An arginine on a helix is the landmark of this site on fungal Rpb6, a subunit of RNA polymerase. Beside it lie a strand and a loop rich in proline, isoleucine and leucine.

Target: MGAGREKFDKPNEVRVTTPYLTKYERARILGTRALQISMNAPILVPLEGETDPLEIAIKELSQRKIPLIIRRYLPDGSFEDWSVSELKTD

Starting antibody Fv: VH: QVQLEQSGAEVKKPGSSVKVSCKASGPSEPPYSLSWVRQAPGQGLEWMGRIETEDGETNYAQKFQGRVTFTADKSTATSYMELRSLKSEDTAVYYCARFSKKYSSSDRAVWGLGTTVTVSS VL: DIVMTQSPLSLPVIPGEPASISCRSSQSVKDPLIILRLDWYLQKPGQSPQLLIYLASNRASGVPDRFSGSGSGTDFTLTISRVEAEDVGVYYCLQLLGYAGWTFGGGTKLEIK

Computed backbone of the complex, before any changes:
């Protein structure tokens, strides 16, 4: 936060943070999605016997099907929005 | 700017089928998801399903599963919605709509003007 | 199944006064850095829907600043600080789940008294 701080009400169009899903972000996404699945959210991938919400969420992530957005704040208070499906996972 | 041009109004008899087209014009963007939404007279908006235009993968709302088919022709930038076994309650305006995978931009939400389908005996 | 519960169903307003429309999703996100794609649309009489607000709080291009959106988790609000005659129409919230589906609220008809 700096002097003369601007209000940021739109995400930055030019993104400068990593194009990779971080380990911390992965844990947050999987936890959130598993909770949604446990509360009867529609499942976004074909199942081959999976019944555990976390296993289902992991499969969804591997197939780039999770419909969530991660917001990343920068030190100046601006932010970037990244679709989970556009982030690299290795 | 991408624009979505839909086919003209249709009057159909119960039991028949209707096929509505949606053609993208203007600068082409990379692969996108195209949704179909309908609105019966005096009622709200109802999502029917979607198609990924690059590979043709579809998802249909449960209400329409088995009665609707979405297709896409990449060579003409035209997508189609076919609704079969029409009933009077299928009378509605049918919209195509696309959203970019970049959810952060308002300029990536594009709707067609709608196609009126009237089903009457 | 995702349900979007929108209130009120009808909203008569005197021009110049504020208006507020609520939308609740049966699907929540508890993590503040994870965003549902919740949009607000206005459908004016005889027109296709037009986007007002995306990602709960961001105004679409060309939308007047009297429109604002707020909320997270399960509860979302569209606010019009001073209603004008051209604001008449039906307002919808929309939760987008990507290819899993879109769920619209039932709509709020805004009318001028």
């Amino acid at each position: 936060m700096g002097a003369g701080r601007e209000k940021f009400d739109k995400p930055n169009e030019v993104r400068v943070t990593t194009p990779y899903l971080t380990k911390y972000e992965r844990a947050r996404i999987l936890g959130t999605r598993a909770l949604q699945i446990s509360m009867n959210a529609p499942i976004l991938v074909p199942l081959e016997g999976e019944t555990d919400p976390l296993e289902i969420a992991i499969k969804e992530l591997s197939q780039r099907k999770i419909p969530l957005i991660i917001r990343r704040y920068l030190p100046d208070g601006s932010f970037e929005d990244w679709s989970v499906s556009e982030l690299k996972t290795d | 700017q991408v624009q979505l041009e839909q086919s003209g109004a249709e009057v159909k008899k119960p039991g028949s089928s209707v096929k509505v087209s949606c053609k993208a014009s203007g600068p082409s963007e990379p692969p996108y998801s195209l949704s179909w939404v309908r609105q019966a007279p005096g009622q709200g908006l109802e999502w029917m399903g979607r198609i990924e235009t690059e590979d043709g993968e579809t998802n249909y709302a449960q209400k329409f599963q088995g009665r609707v088919t979405f297709t896409a022709d990449k060579s003409t930038a035209t997508s189609y919605m076919e609704l079969r076994s029409l009933k009077s309650e299928d009378t509605a305006v049918y919209y195509c709509a696309r959203f970019s995978k970049k959810y952060s931009s308002s300029d990536r939400a594009v709707w067609g003007l709608g196609t009126t389908v009237t089903v009457s005996s | 199944d995702i349900v979007m519960t929108q209130s009120p169903l009808s909203l008569p307003v005197i021009p110049g006064e504020p208006a507020s429309i609520s939308c609740r999703s049966s699907q929540s996100v508890k993590d503040p850095l994870i965003i549902l794609r919740l949009d607000w649309y206005l459908q004016k009489p005889g027109q296709s829907p037009q986007l007002l607000i995306y990602l709960a709080s961001n105004r679409a291009s060309g939308v007047p600043d009297r429109f604002s959106g707020s909320g997270s988790g399960t509860d979302f609000t569209l606010t019009i600080s001073r209603v004008e005659a051209e604001d008449v129409g039906v307002y919808y919230c929309l939760q987008l789940l990507g290819y899993a589906g879109w769920t619209f609220g039932g709509g709020t008809k805004l009318e001028i008294k």

Nothing was measured in a lab: the structures were predicted, and each outcome is a computed verdict on the interface. Numbering runs sequentially along each chain. Each step was compared with the template, meaning the best design so far.

At the start, the light chain made most of the contacts, with CDR-L1 against the target's helix and strand and CDR-L3 on the loop.

## Step 1: Position 100

Swapping light-chain Ala100 to Asn in CDR-L3 left computed binding about level. Alanine had packed on the target's Leu44, while the polar asparagine only grazed Leu44 and Lys65. The template was unchanged.

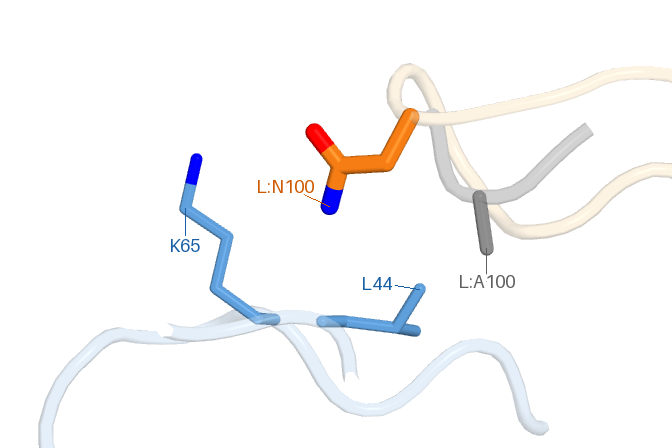
Light-chain Ala100 to Asn near target Leu44 and Lys65, with the old side chain gray, the new one orange and the target blue. Each close-up shows one of several predicted models, with close polar atoms joined by dashes; the discussion ignores those that don't recur across predictions.

## Step 2: Positions 31 and 54

With light-chain Asp31 to Thr in CDR-L1 and Tyr54 to Trp in the framework, the modelled interaction got much weaker. Asp31 had packed on the target's Arg28 and formed a salt bridge with it; neutral threonine offered just a hydrogen bond. Tryptophan lost tyrosine's faint contact with target Lys10, and the pose shifted. The missing charge is a plausible cause, though either swap could be responsible.

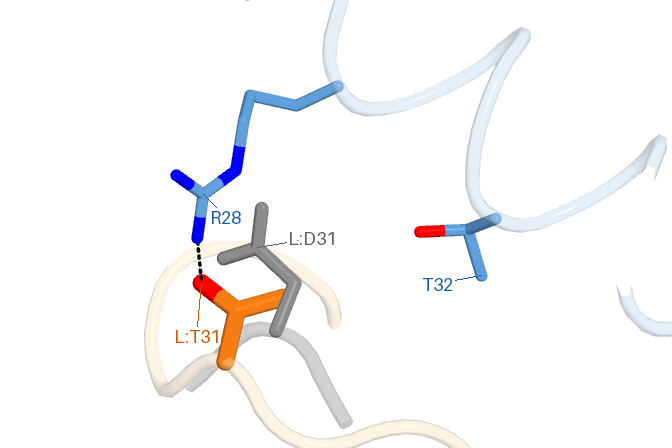
Light-chain Asp31 to Thr with target Arg28 and Thr32.

## Step 3: Positions 104 and 58

Heavy-chain Ser104 to Met in CDR-H3, paired with light-chain Asn58 to Met in CDR-L2, ranked about the same. Position 104 had no steady contact either way. Asn58 had brushed the target's Asp9, Lys10 and Pro11, and methionine brushed only Asp9, so little was probably at stake. Neither swap was kept.

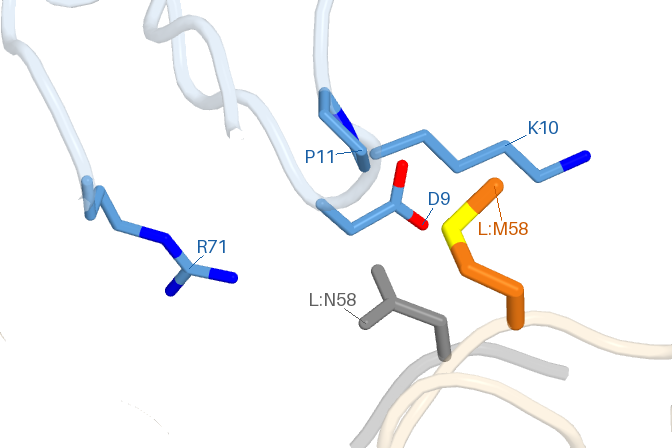
Light-chain Asn58 to Met near target Asp9, Lys10 and Pro11.

## Step 4: Positions 33 and 34

Light-chain Leu33 to Thr and Ile34 to Pro, both in CDR-L1, were predicted to bind far worse. Leu33 had packed on the target's Arg28 and Tyr73 and shared a backbone hydrogen bond with Arg71. Ile34 had nestled among target Arg28, Ile29, Thr32 and Leu68. The variant could not be placed reliably, perhaps because proline restricts the backbone and cannot fill isoleucine's space.

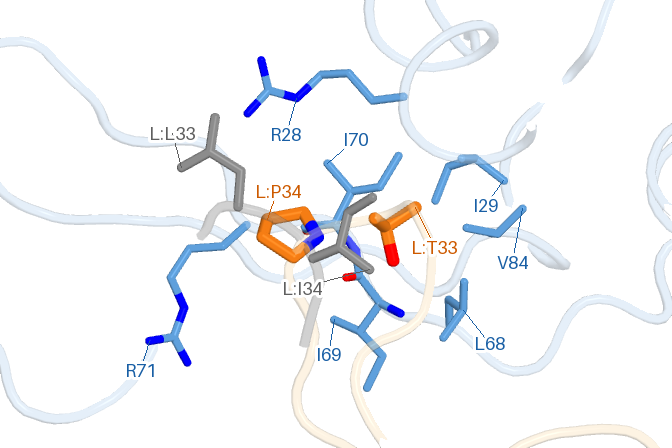
Light-chain Leu33 to Thr and Ile34 to Pro, laid onto the template's pose, near target Arg28, Ile29, Leu68 and Arg71.

## Step 5: Positions 33 and 97

Computed binding went down with light-chain Leu33 to Gln and, in CDR-L3, Leu97 to His. Glutamine kept the packing on target Arg28 and the backbone bond to Arg71, added a hydrogen bond to Arg28, and gave up Tyr73. Histidine packed on target Pro67, which leucine had only skimmed. Light-chain Lys30 also left target Leu35. These mixed changes do not clearly explain the drop.

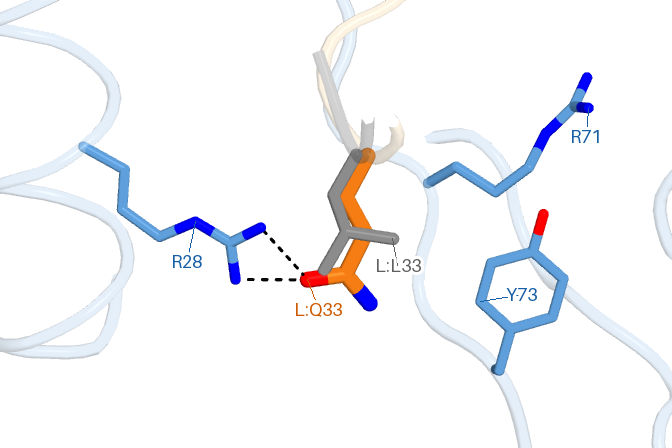
Light-chain Leu33 to Gln with target Arg28, Arg71 and Tyr73.

## Step 6: Positions 31 and 54

Light-chain Asp31 to Ser with Tyr54 to His was expected to be a much weaker binder. No dependable pose emerged. As in step 2, the charge facing target Arg28 was gone, which suggests the salt bridge matters, but again position 54 changed too.

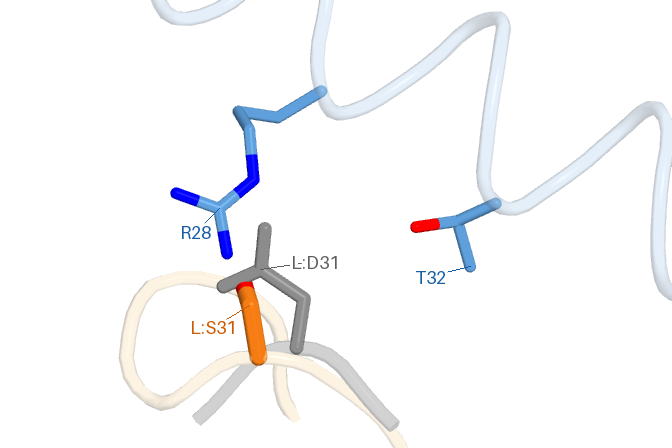
Light-chain Asp31 to Ser with target Arg28 and Thr32.

## Step 7: Position 32

A single CDR-L1 swap, light-chain Pro32 to Trp, ranked far lower. Proline had only lightly touched target Arg28, and the variant's placement was uncertain. Proline may hold the loop in shape, or tryptophan may be too bulky beside the helix.

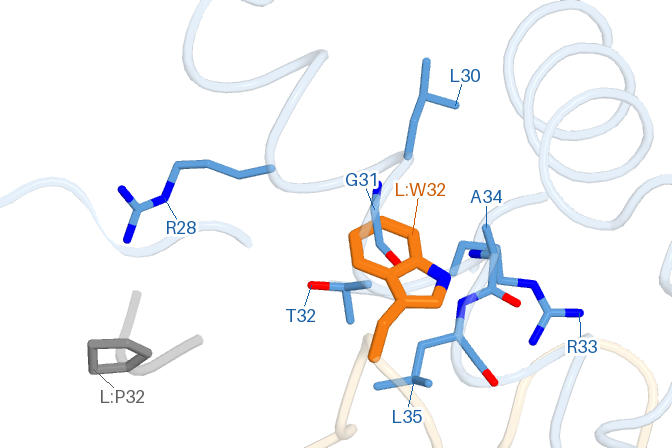
Light-chain Pro32 to Trp, laid onto the template's pose, near target Arg28, Gly31, Thr32 and Leu35.

## Step 8: Positions 30 and 98

Light-chain Lys30 to Val in CDR-L1 and Gly98 to Val in CDR-L3 sent computed binding sharply down. Lys30 had packed on target Leu35, and Gly98 had sat just within reach of Pro67. No convincing complex formed. Valine is shorter than lysine and far more constrained than glycine, so either swap might have done the damage.

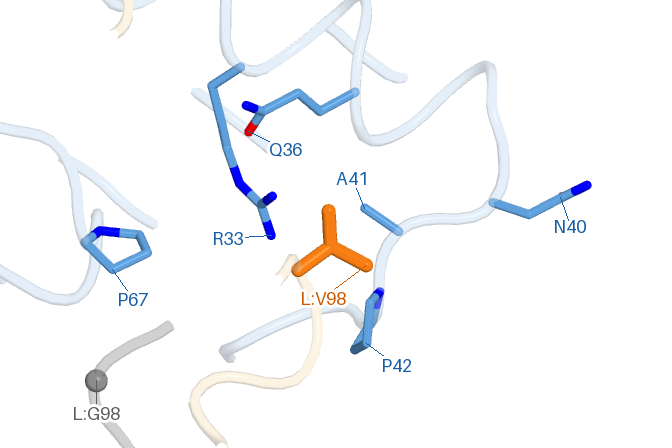
Light-chain Gly98 to Val, laid onto the template's pose, near target Gln36, Pro42 and Pro67.

## Step 9: Positions 34 and 98

The design with light-chain Ile34 to Leu and Gly98 to Ser was predicted to bind much worse. Leucine kept the target's Ile29 and Thr32 but traded Arg28 and Leu68 for Ile70, while serine only skirted Lys65 and Pro67. The pocket may select for isoleucine's branching as well as its greasiness, or CDR-L3 may need its glycine.

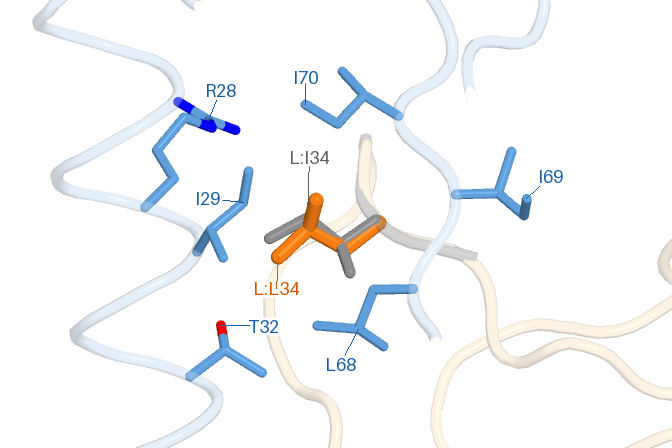
Light-chain Ile34 to Leu among target Arg28, Ile29, Thr32, Leu68 and Ile70.

## Step 10: Positions 101 and 37

Heavy-chain Lys101 to Asp in CDR-H3, together with light-chain Arg37 to Lys in CDR-L1, ranked higher. The heavy-chain position made no steady contact before or after. Arg37 had none either, but lysine packed on the target's Pro67 and Ile69 and hydrogen-bonded to Ser83. A slim carbon chain with a polar tip seems suited to that mixed surface, although the swaps were not separated. Both entered the template.

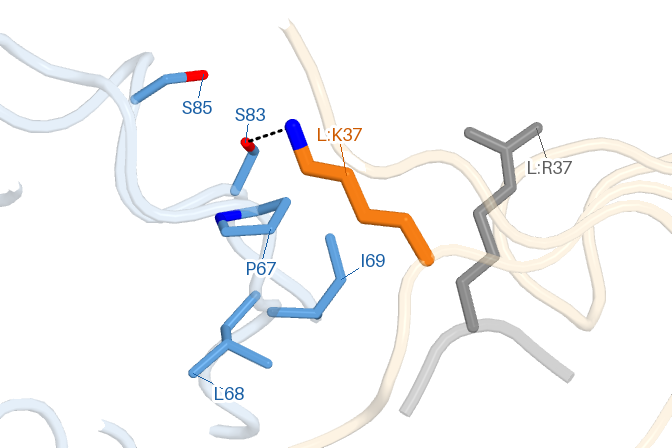
Light-chain Arg37 to Lys with target Pro67, Ile69 and Ser83.

## Step 11: Position 101

With light-chain Gly101 to Arg in CDR-L3, the modelled interaction got stronger. Glycine had made no lasting contact, and arginine merely grazed target Pro42. However, light-chain Leu97 now packed on target Pro42, Leu44 and Pro67, so the benefit may have come indirectly, from reseating CDR-L3. The swap was carried forward.

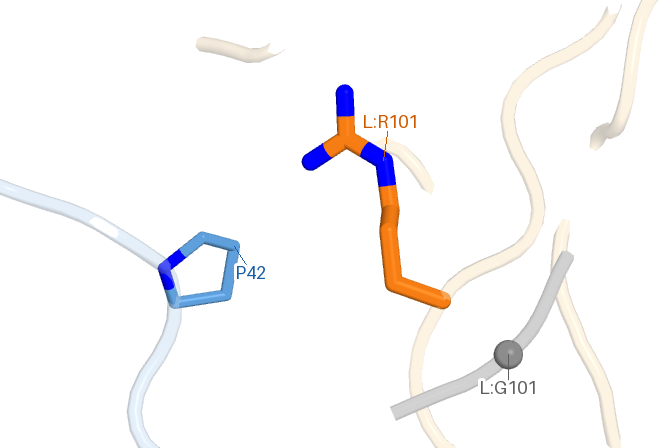
Light-chain Gly101 to Arg beside target Pro42.

## Step 12: Positions 35 and 37

Light-chain Ile35 to Lys and Lys37 to Pro, both in CDR-L1, made for a far weaker predicted binder. Ile35 had packed on the target's Ile69 and Arg71. Lysine kept the backbone bond to Ile69 but lost the packing there and brought a positive charge close to Arg71. Proline gave up Lys37's packing and its hydrogen bonds to target Ser83 and Ser85, and the pose moved. Repulsion and lost contacts may both have contributed.

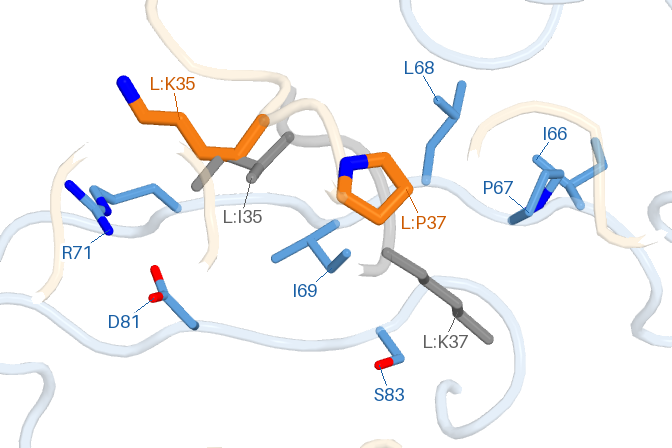
Light-chain Ile35 to Lys and Lys37 to Pro with target Pro67, Ile69, Arg71 and Ser83.

## Step 13: Position 33

On its own, light-chain Leu33 to Ser left the modelled interaction essentially unchanged. Serine replaced packing on target Arg28 and Tyr73 with a hydrogen bond to Arg28, and the backbone bond to Arg71 survived. Leucine's bulk therefore seems dispensable, which casts more suspicion on the partner swaps in steps 4 and 5. The template kept leucine.

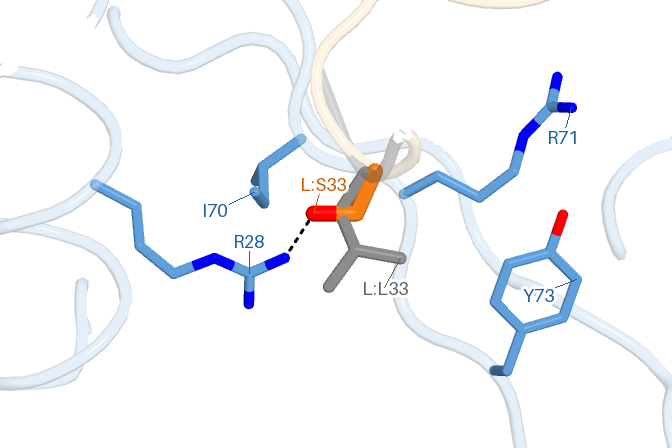
Light-chain Leu33 to Ser with target Arg28, Arg71 and Tyr73.

## Step 14: Position 29

Computed binding fell steeply with light-chain Val29 to Ile in CDR-L1. In this template valine only brushed the target's Thr32 and Gln36, yet one added carbon left the variant without a reliable pose. Tight space is possible, but the contacts do not explain so large an effect.

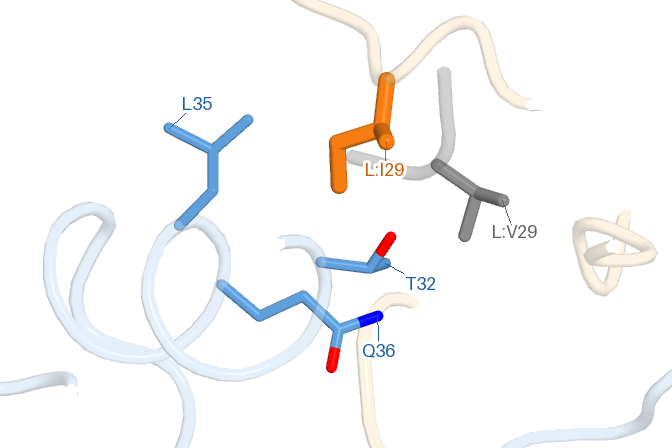
Light-chain Val29 to Ile near target Thr32, Leu35 and Gln36.

## Step 15: Positions 97 and 100

Light-chain Leu97 to Glu and Ala100 to Asn were together predicted to bind better. Glutamate packed on target Pro42 but let go of Leu44 and Pro67. Asparagine packed on Leu44, which alanine had by then only skimmed, and light-chain Arg101 settled onto Pro42. Other contacts were lost, so the reason for the gain is unclear. Asn100 alone had been neutral in step 1, but on a different template. Both swaps were kept.

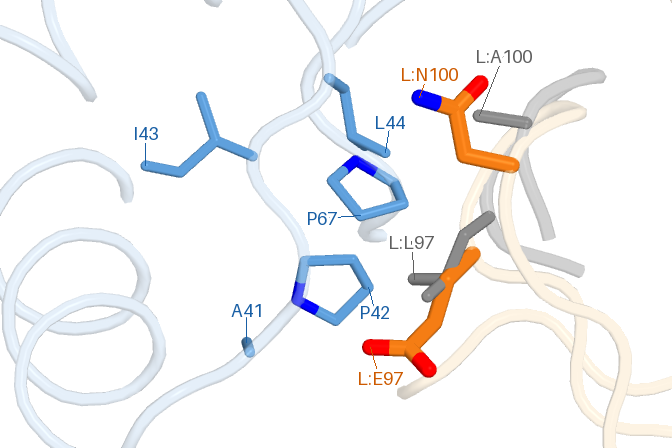
Light-chain Leu97 to Glu and Ala100 to Asn with target Pro42, Leu44 and Pro67.

## Step 16: Position 27

Light-chain Gln27 to Leu in CDR-L1 ranked lower. Leucine retained the packing on target Gln36 and added Ala41, and nearby contacts were gained. Farther away, light-chain Lys37, Ser57 and Gly71 lost contacts with target Leu68, Pro11 and Arg71 respectively. A gain on one side may have cost more on the other.

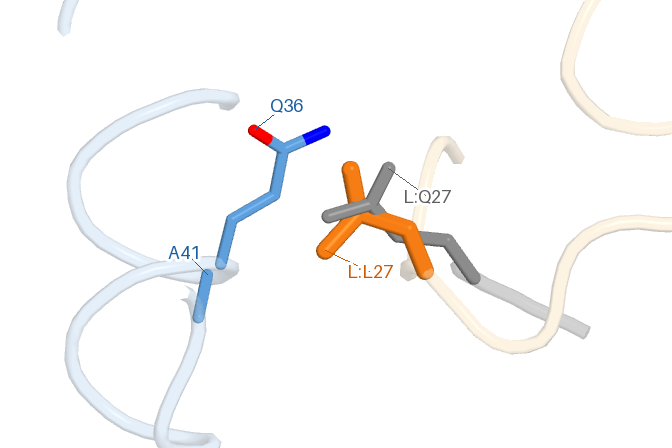
Light-chain Gln27 to Leu with target Gln36 and Ala41.

## Step 17: Positions 33 and 34

After light-chain Leu33 to Ile and Ile34 to Ser, the modelled interaction was far weaker. The variant had no trustworthy pose. Since position 33 had tolerated serine, the likelier cause is the small, polar Ser34 standing in for isoleucine against target Ile29 and Leu68.

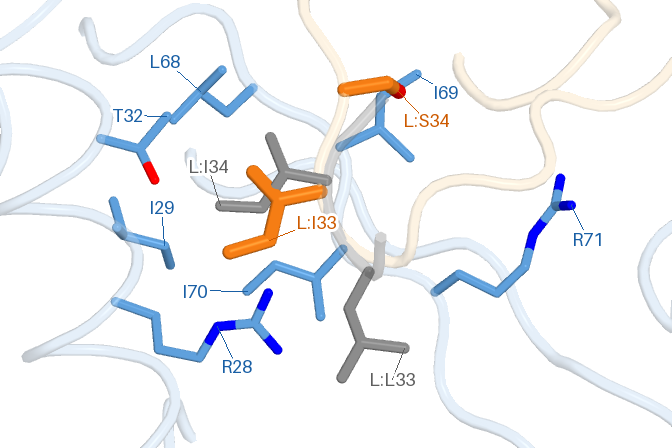
Light-chain Leu33 to Ile and Ile34 to Ser, laid onto the template's pose, near target Arg28, Ile29, Thr32 and Leu68.

## Step 18: Positions 35 and 101

Light-chain Ile35 to Phe with Arg101 to Tyr held computed binding roughly steady. Phenylalanine preserved isoleucine's contacts with target Ile69 and Arg71 and also reached Asp81. Tyrosine packed on target Pro42, as arginine had, and added Leu44. Both rings apparently fit, but contacts elsewhere came and went, and the template stayed.

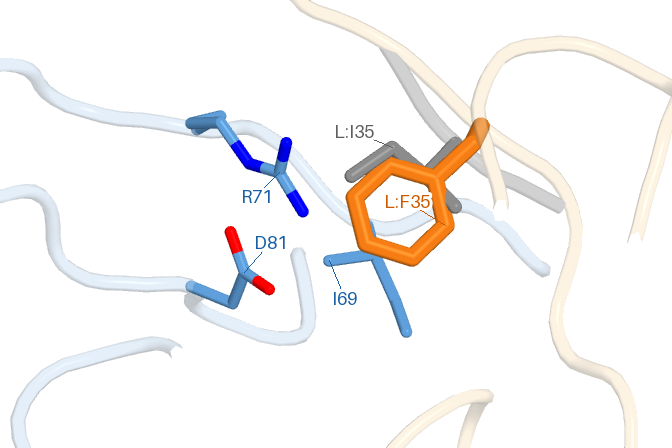
Light-chain Ile35 to Phe with target Ile69, Arg71 and Asp81.

## What this target wants

The best design came from step 15 and ranked far above the start, with a confidently predicted interface. It carried heavy-chain Lys101 to Asp and light-chain Arg37 to Lys, Leu97 to Glu, Ala100 to Asn and Gly101 to Arg.

Final design: VH: QVQLEQSGAEVKKPGSSVKVSCKASGPSEPPYSLSWVRQAPGQGLEWMGRIETEDGETNYAQKFQGRVTFTADKSTATSYMELRSLKSEDTAVYYCARFSDKYSSSDRAVWGLGTTVTVSS VL: DIVMTQSPLSLPVIPGEPASISCRSSQSVKDPLIILKLDWYLQKPGQSPQLLIYLASNRASGVPDRFSGSGSGTDFTLTISRVEAEDVGVYYCLQLEGYNRWTFGGGTKLEIK

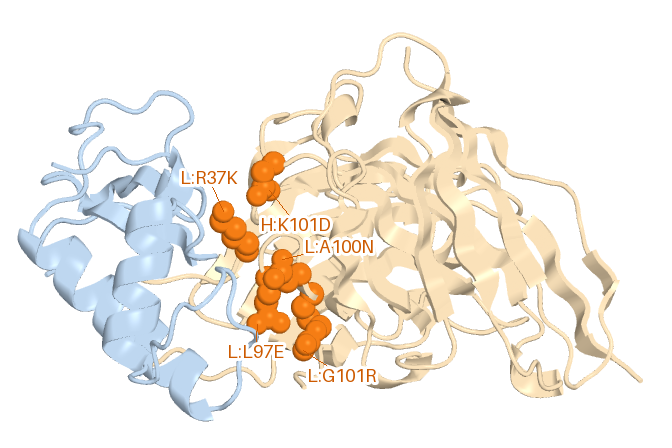
The final complex, with the target pale blue, the binder pale orange and the side chains that differ from the start as orange spheres.

The predictions favored an interface carried by light-chain CDR-L1: a negative charge at 31 facing target Arg28, isoleucine at 34 between helix and strand, and backbone bonds from 33 and 35 to target Arg71 and Ile69. Position 33 accepted leucine or serine, 35 suited a hydrophobic side chain, and lysine at 37 reached target Ser83. In CDR-L3, the favored set was Glu97, Asn100 and Arg101, packing on target Pro42 and Leu44.

The predictions disfavored enlarging light-chain Val29 or Pro32 and putting leucine at 27. They also went against designs that replaced light-chain Asp31, Ile34 or Gly98, or put lysine at 35 and proline at 37, though that evidence came entirely from paired swaps.